# A minibinder against lipopolysaccharide core heptose(I) kinase

The binder covered a helical surface on lipopolysaccharide core heptose(I) kinase from Enterobacterales. A cluster of arginines lay at one end, and a hydrophobic patch around a tryptophan, edged by more basic residues, lay at the other. The 69-residue minibinder met this surface with its second and third helices and the loop before helix 2.

Target sequence: MVELKEPFATLWRGKDPFEEVKILQGEVFRELETRRTLRFEMAGKSYFLKWHRGTTLKEIIKNLLSLRMPVLGADREWNAIHRLRDVGVDTMYGVAFGEKGINPLTRTSFIITEDLTPTISLEDYCADWATNPPDVRVKRMLIKRVATMVRDMHAAGINHRDCYICHFLLHLPFSGKEEELKISVIDLHRAQLRTRVPRRWRDKDLIGLYFSSMNIGLTQRDIWRFMKYILSPRLKTLSSRNKGCCRKQKQKPQKSGKERLENRCNFRREI

Starting binder: SLVEDFRKRKKELEEKYGPEYDDENYDDFQDLLDSFFARMVEAEENGMSDEELSEAFNAFLDFFKELAQ

Backbone model:
């Protein structure tokens, strides 16, 4: 199965996309036996390629022992991106996708997304807040936006599994004005797509946000405000369209697929 | 108090199910946590002091972290 948007729909007309992705050249971010991530330029724009080749027998056994499907392809991220956009949650832009083969050891897949630039992760944007507090209106605006994005993601049946503040990209320029505010959630390669997100899994995402933000100087009142945006409408039965899904699943923080952000996202308990 | 009522009900559930959380009993503990949060929101609206709310919310966060592990 192959889905191509411009410029790839035109540039790869009459070509095999699975061969074309092999010859792409650029800056390599991850090179593993079964995975490759690189940034490349095409037609004057910057893109990310994530390429997957089957999985090792070790990974298959590990996932089966954990009672999980050993499915580590580009299809999860592609489908998560589209579902998030369908419900109005800003994320990556998927421009090319392909998958072929049935054998899980040799099945190949790829996804190409637009490079979200200029941006800064919320981890980096908030890194000095403990000693250089922001305008309180900016802080509360960001808290509300992240809470709303996560609530809407869970309402759409998606739990992220790597829900950390380093995976929320603030689009630049941003001078603190609400009309400039755009945040995109990224790194959906481990996301689970469901009819309904169980409360346990939703809560794991919330705990990931909590632990990844422990050191940026948020007050208990800031965390209280965040939780009220997430939880309050559910406690009075049904509410408005966006407030009908108040319950959060907590999920343990995990490393992202973006290797360059791994050390900044690999947080430790500071308690 | 609000915190005492929460801890009493938490202990009652732990006696009913044991201290471990599984897929069958997680929802009952989460329902308790949701009820506790709803009572905290109501108490804030009715003028609960910042000190009392802070104590309650610390108890909430402690249990939230426990359930998420």
């Amino acid at each position: 199965m192959v889905e191509l948007k411009e410029p790839f729909a035109t540039l790869w007309r009459g070509k095999d996309p699975f061969e074309e992705v092999k010859i792409l050249q650029g800056e390599v971010f991850r090179e593993l036996e079964t995975r490759r991530t690189l940034r490349f330029e095409m037609a004057g724009k910057s893109y990310f390629l994530k390429w997957h080749r089957g999985t090792t027998l070790k990974e298959i056994i590990k996932n089966l022992l954990s009672l999980r499907m050993p499915v580590l392809g580009a299809d999860r991220e592609w489908n998560a991106i589209h579902r998030l956009r369908d419900v109005g949650v800003d994320t990556m832009y998927g421009v090319a996708f392909g998958e072929k083969g049935i054998n899980p050891l040799t099945r190949t897949s790829f996804i190409i997304t637009e490079d979200l630039t200029p941006t800064i992760s919320l981890e980096d944007y908030c890194a000095d807040w403990a000693t250089n507090p922001p305008d309180v209106r900016v802080k509360r605006m960001l808290i509300k936006r992240v809470a709303t994005m996560v609530r809407d993601m869970h309402a759409a049946g998606i739990n992220h599994r790597d829900c950390y503040i380093c995976h929320f990209l603030l689009h630049l320029p941003f001078s603190g004005k609400e009309e400039e505010l755009k945040i995109s959630v990224i790194d959906l390669h481990r996301a689970q797509l469901r009819t309904r997100v169980p409360r346990r899994w939703r809560d794991k995402d919330l705990i990931g946000l909590y632990f990844s933000s422990m050191n940026i100087g948020l007050t208990q009142r800031d965390i209280w405000r965040f939780m009220k945006y997430i939880l309050s409408p559910r406690l009075k039965t049904l509410s408005s369209r966006n407030k009908g899904c108040c319950r959060k699943q907590k999920q343990k923080p995990q490393k992202s697929g973006k290797e360059r952000l791994e050390n900044r996202c690999n947080f430790r308990r500071e308690i | 108090s609000l915190v005492e009522d929460f801890r009493k009900r938490k202990k009652e559930l732990e006696e009913k199910y044991g201290p471990e959380y599984d897929d069958e009993n997680y929802d009952d503990f989460q329902d308790l946590l949701d009820s506790f949060f709803a009572r905290m929101v109501e108490a804030e609206e009715n003028g609960m002091s910042d000190e009392e709310l802070s104590e309650a919310f610390n108890a909430f966060l402690d249990f939230f972290k426990e359930l998420a592990q």

All structures and effects described here came from computation, with no experimental measurement. Each mutant was compared with its parent, the best design at that point.

## The edges of the interface

Y26E replaced binder Tyr26, which rested against target Arg199 and Arg200 and hydrogen-bonded to Asp203. There was reason to expect that the mutation made binding neither stronger nor weaker, and the parent was kept. Glu26 formed a salt bridge with Arg200 but lost the other two partners, and the binder shifted. The new charge pair probably just offset what the ring had provided.

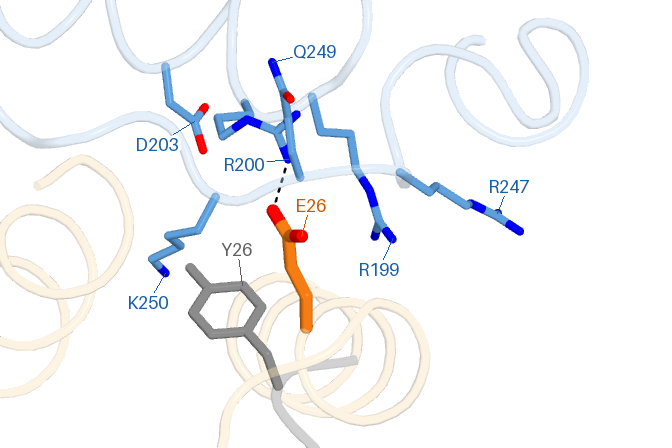
Y26E, with the old side chain in gray, the new one in orange and target residues, including Arg199, Arg200 and Asp203, in blue. The close-ups each come from a single predicted structure, whose polar contacts are dashed; only those that persist from model to model count as bonds in the text.

A68Y enlarged binder Ala68, which touched target Ile207 and made a backbone hydrogen bond to Lys204. What it did, basically, was leave predicted binding as it was, so Ala68 stayed. The tyrosine lay against both residues, but the hydrogen bond disappeared, as did the one from binder Tyr26 to target Asp203. Extra packing and lost polar contacts may have cancelled out.

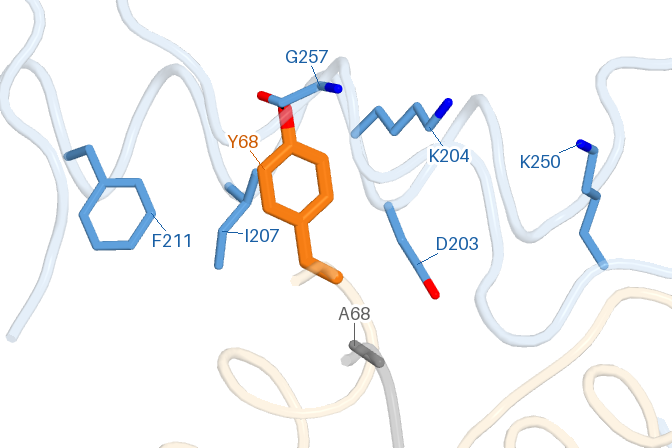
A68Y near target Asp203, Lys204, Ile207 and Phe211.

## Helix 2 and the preceding loop

F37Y added a hydroxyl to binder Phe37, which sat among target Trp224, Met227, Lys228 and Leu231. The mutant's predicted binding fell far below the parent's, and it was dropped. No reliable bound arrangement emerged, so its contacts could not be read. A plausible cause was that this largely nonpolar site offered the hydroxyl neither room nor a partner.

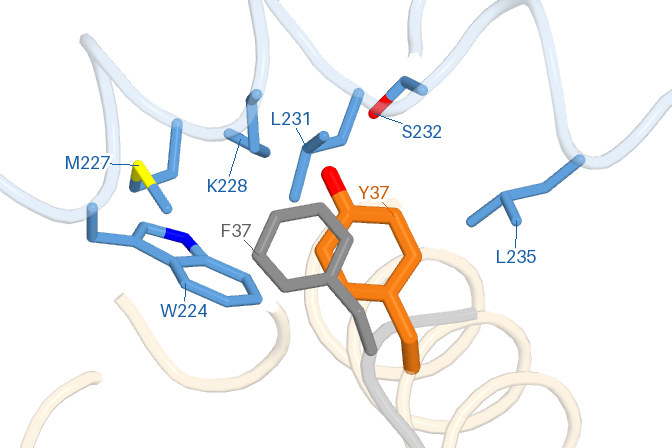
F37Y laid onto the parent's pose, among target Trp224, Met227, Lys228 and Leu231.

D31I removed the charge of binder Asp31, a salt-bridge partner of target Arg199. There was reason to expect weaker binding, and the aspartate was retained. Ile31 found no lasting contact, and as the binder shifted, its Asp27 also lost a salt bridge to Arg199. The acids on this helix face seemed to hold the arginine together, which a hydrocarbon side chain could not help with.

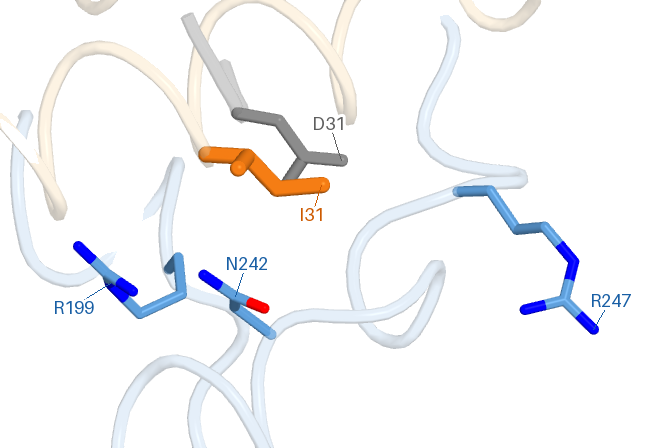
D31I with target Arg199, Asn242 and Arg247.

M40L put a branched side chain in place of binder Met40, which leaned on target Trp224. Its computed effect was to reduce binding sharply, and the parent stood. The mutant could not be placed on the target with confidence. Since both residues are hydrophobic, shape was the likelier issue: flexible methionine may have fitted against the indole where leucine could not.

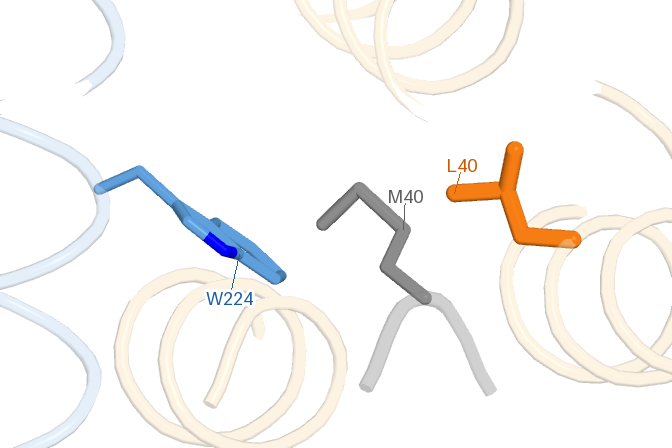
M40L laid onto the parent's pose, beside target Trp224.

Y21I changed binder Tyr21, a loop residue that only grazed target Arg200. In predicted binding the mutant badly underperformed the parent, and it was set aside. Ile21 made no consistent target contact, and the binder adopted a different pose. So faint an original contact did not explain the loss, though the tyrosine might have supported the shape of the loop.

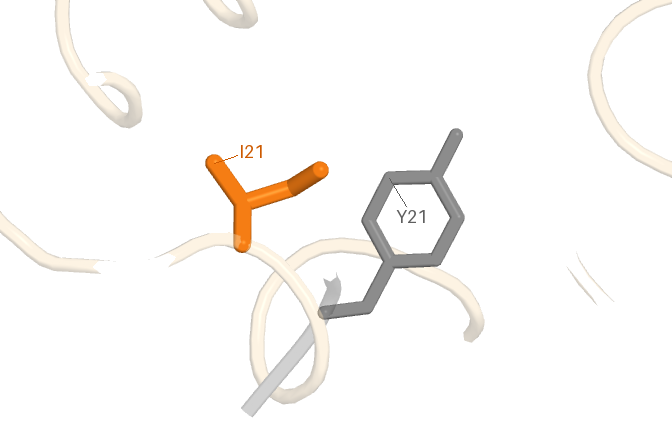
Y21I, with the parent laid onto the new pose and no target residue near enough to draw.

## Helix 3

K65Y replaced binder Lys65, whose long side chain lay across target Ile207, Tyr210 and Phe211. The mutation was expected to weaken binding and was not kept. Tyr65 reached Ile207 and Tyr210 but missed Phe211, and in the shifted pose binder Tyr26 lost its hydrogen bond to target Asp203. A rigid ring apparently followed this surface less well than lysine's flexible chain.

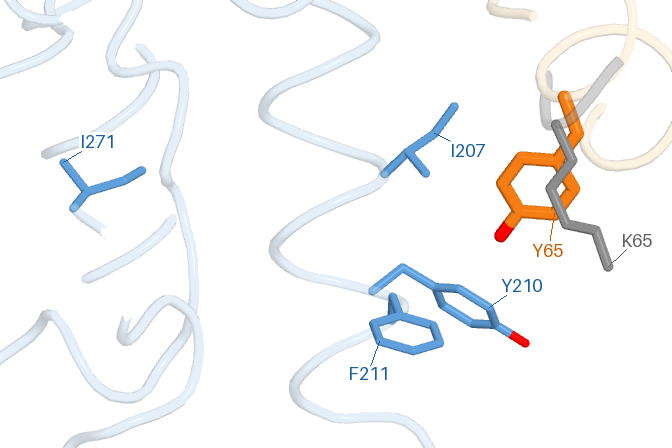
K65Y against target Ile207, Tyr210 and Phe211.

L61M altered binder Leu61, which contacted target Ile223. What it did in the model was boost binding, and this mutant became the parent. Met61 kept Ile223 and also reached Tyr210. The binder moved, gaining a backbone hydrogen bond from its Asp27 to target Arg199 and losing the one from its Ala68 to target Lys204. The longer, unbranched side chain probably filled the hydrophobic space better.

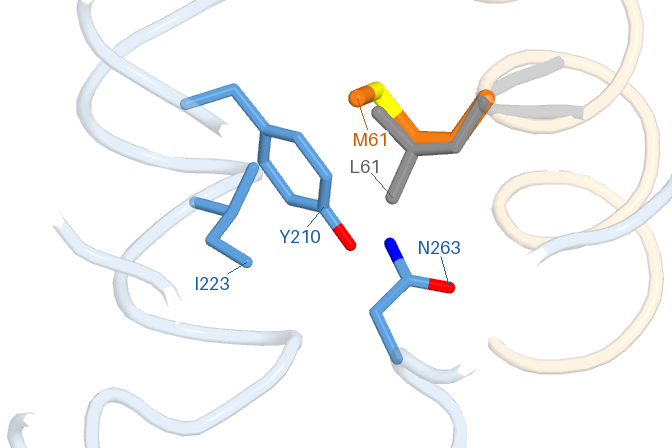
L61M near target Tyr210 and Ile223, with the previous parent laid onto the new pose.

## The arginine cluster and the tryptophan patch

Q30E, made on the L61M parent, put a negative charge on binder Gln30, which lay against target Arg199. The mutant's predicted binding paralleled the parent's, so glutamine stayed. Glu30 kept that contact and added a salt bridge to target Arg202, but it also came close to the acidic Asp203. Attraction and repulsion likely balanced.

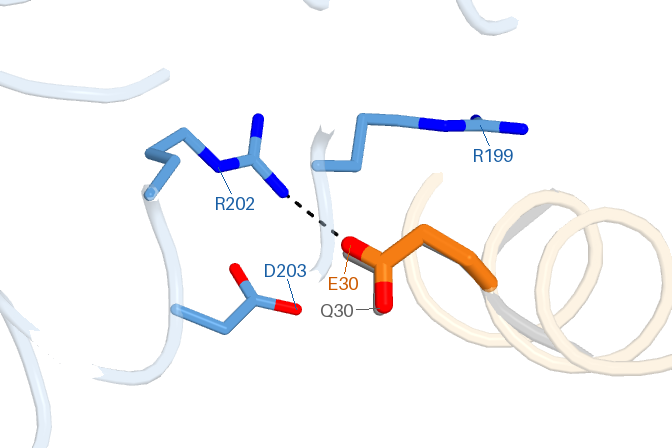
Q30E with target Arg199, Arg202 and Asp203, the parent laid onto the new pose.

D22T exchanged binder Asp22, a loop residue in marginal contact with target Arg200, for a neutral one. There was reason to expect stronger binding, and the mutation was carried forward with L61M. Thr22 still only brushed Arg200, while the pose shifted and binder Asp27 lost its backbone hydrogen bond to target Arg199. The contacts did not account for the gain. Removing one charge from a very acidic loop may have helped the loop settle.

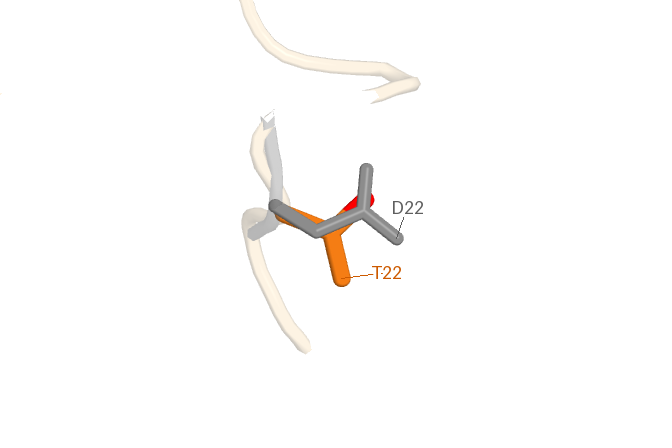
D22T, with the previous parent laid onto the new pose and no target residue within drawing range.

F37G stripped away the ring that binder Phe37 set among target Trp224, Met227, Lys228 and Leu231. Basically, it reduced predicted binding, and Phe37 remained. Gly37 hardly reached Trp224, and binder Glu44 and Leu53 stopped packing against that tryptophan, although binder Phe60 moved onto it. Taken with F37Y, this suggested a site that needed nonpolar bulk, yet tolerated a gap better than an added hydroxyl.

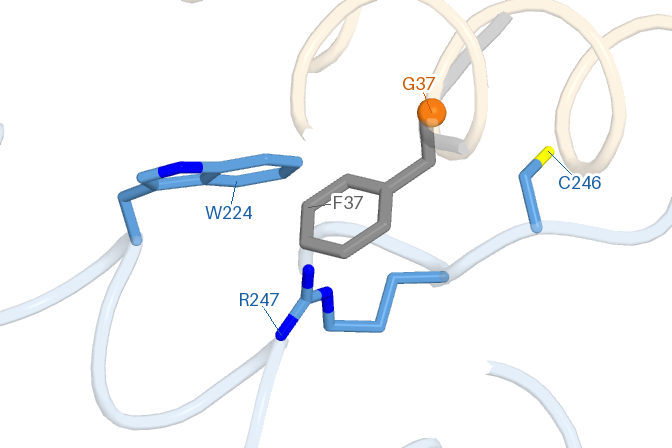
F37G beside target Trp224, with the parent laid onto the new pose.

Q30K put a positive charge on binder Gln30, which by now both touched target Arg199 and hydrogen-bonded to Asp203. The mutant's computed binding underperformed the parent's by a wide margin, and it was discarded. There was no dependable model of the complex. Repulsion from target Arg199 and Arg202 probably outweighed any attraction to Asp203, consistent with glutamate having been tolerated here.

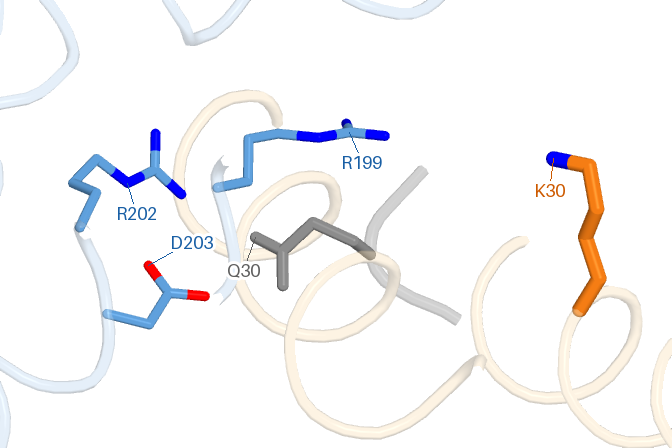
Q30K laid onto the parent's pose, near target Arg199, Arg202 and Asp203.

F57Y added a hydroxyl to binder Phe57, which nestled against target Gln220, Ile223, Trp224 and Met227. Binding was expected to be neither stronger nor weaker, and the parent was unchanged. Tyr57 kept all of these but Met227. Elsewhere the binder gained a few contacts with target Arg199 and Arg200 and lost others with Gln220 and Trp224. Unlike position 37, this site seemed to have room for a hydroxyl.

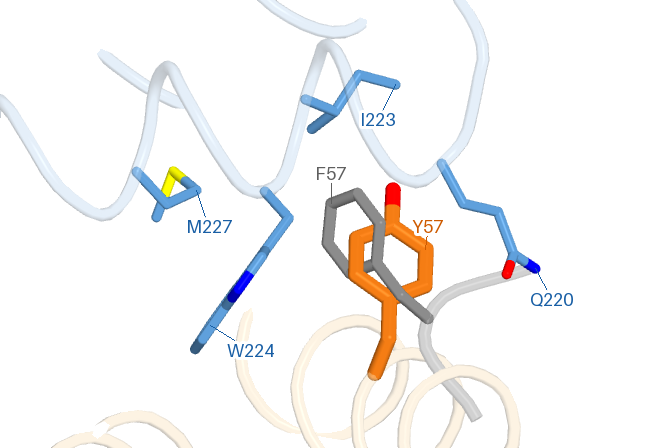
F57Y among target Gln220, Ile223, Trp224 and Met227.

D34E lengthened binder Asp34, which in this parent formed salt bridges with target Arg199 and Arg202. Its predicted effect was to boost binding, and it joined D22T+L61M in the parent. Glu34 kept both bridges, added another to target Arg234 and lay against Leu231. In the shifted pose, binder Tyr26 also settled onto target Arg199 and Asp203, while binder Leu53 left Trp224. The extra methylene probably let the same charge reach more of the basic cluster.

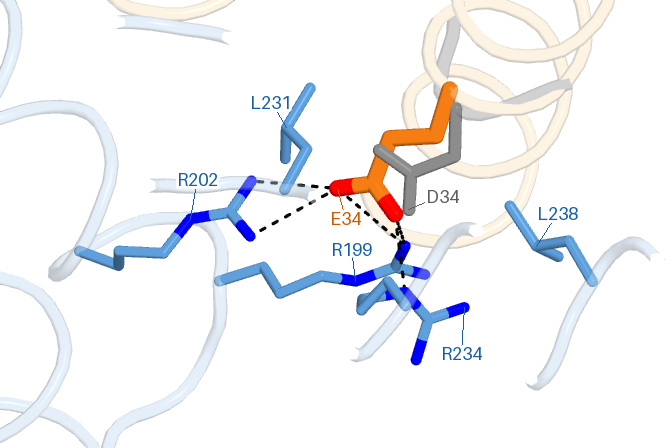
D34E with target Arg199, Arg202, Leu231 and Arg234, the previous parent laid onto the new pose.

## The loop facing target Arg200

D23N neutralized binder Asp23, the salt-bridge partner of target Arg200. The mutant's modelled binding roughly matched the parent's, and it was not adopted. Asn23 hydrogen-bonded to the same arginine, and binder Leu53 returned to target Trp224. A polar partner for Arg200 appeared sufficient, with or without a charge.

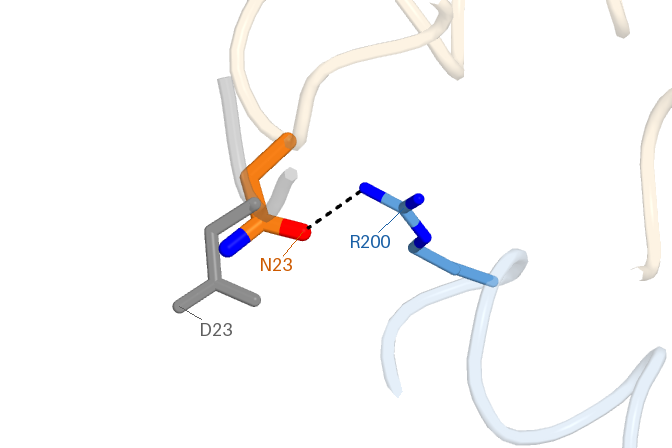
D23N beside target Arg200.

T22S removed a methyl group from binder Thr22, which only skimmed target Arg200. There was reason to expect about the same binding, so threonine stayed. Ser22 was just as peripheral. Binder Leu53 regained target Trp224, and binder Gln69 lost a backbone hydrogen bond to target Lys204. The earlier gain at position 22 therefore seemed not to depend on the methyl.

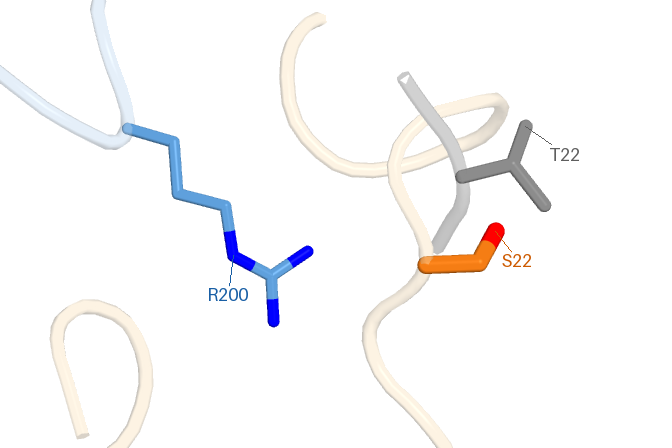
T22S beside target Arg200.

## The interface as a whole

The best design was D22T+D34E+L61M. It was predicted to bind far better than the starting binder, and its interface was modelled with confidence.

Final binder: SLVEDFRKRKKELEEKYGPEYTDENYDDFQDLLESFFARMVEAEENGMSDEELSEAFNAFMDFFKELAQ

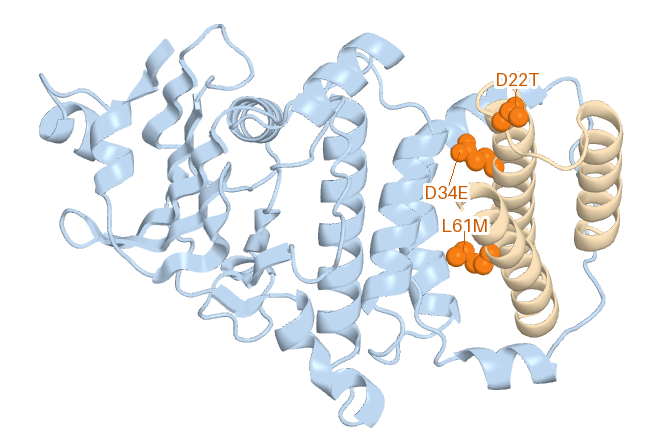
The final complex, with the target in pale blue, the binder in pale orange and the side chains changed from the start as orange spheres.

The predictions favored an acidic face on binder helix 2 opposite the target's arginines: Asp27 and Asp31 for Arg199, and the longer glutamate at 34 to span Arg199, Arg202 and Arg234. More negative charge was not automatically better. It brought no predicted gain at binder positions 26 and 30, was dispensable at 23, and lost out to a small neutral hydroxyl residue at 22.

On the hydrophobic patch, they favored closely fitted side chains: binder Phe37 and Met40 against target Trp224, either phenylalanine or tyrosine at 57, and methionine at 61 beside target Ile223. Binder Phe60 and Phe64 extended this packing, and Glu44 and Asp50 paired with the target's basic rim, though none of these four was varied.

The changes the predictions argued against most strongly were tyrosine at 37, leucine at 40, lysine at 30 and isoleucine in place of Tyr21, even though that tyrosine scarcely met the target. Glycine at 37, isoleucine at 31 and tyrosine in place of the flexible Lys65 carried smaller but clear predicted costs.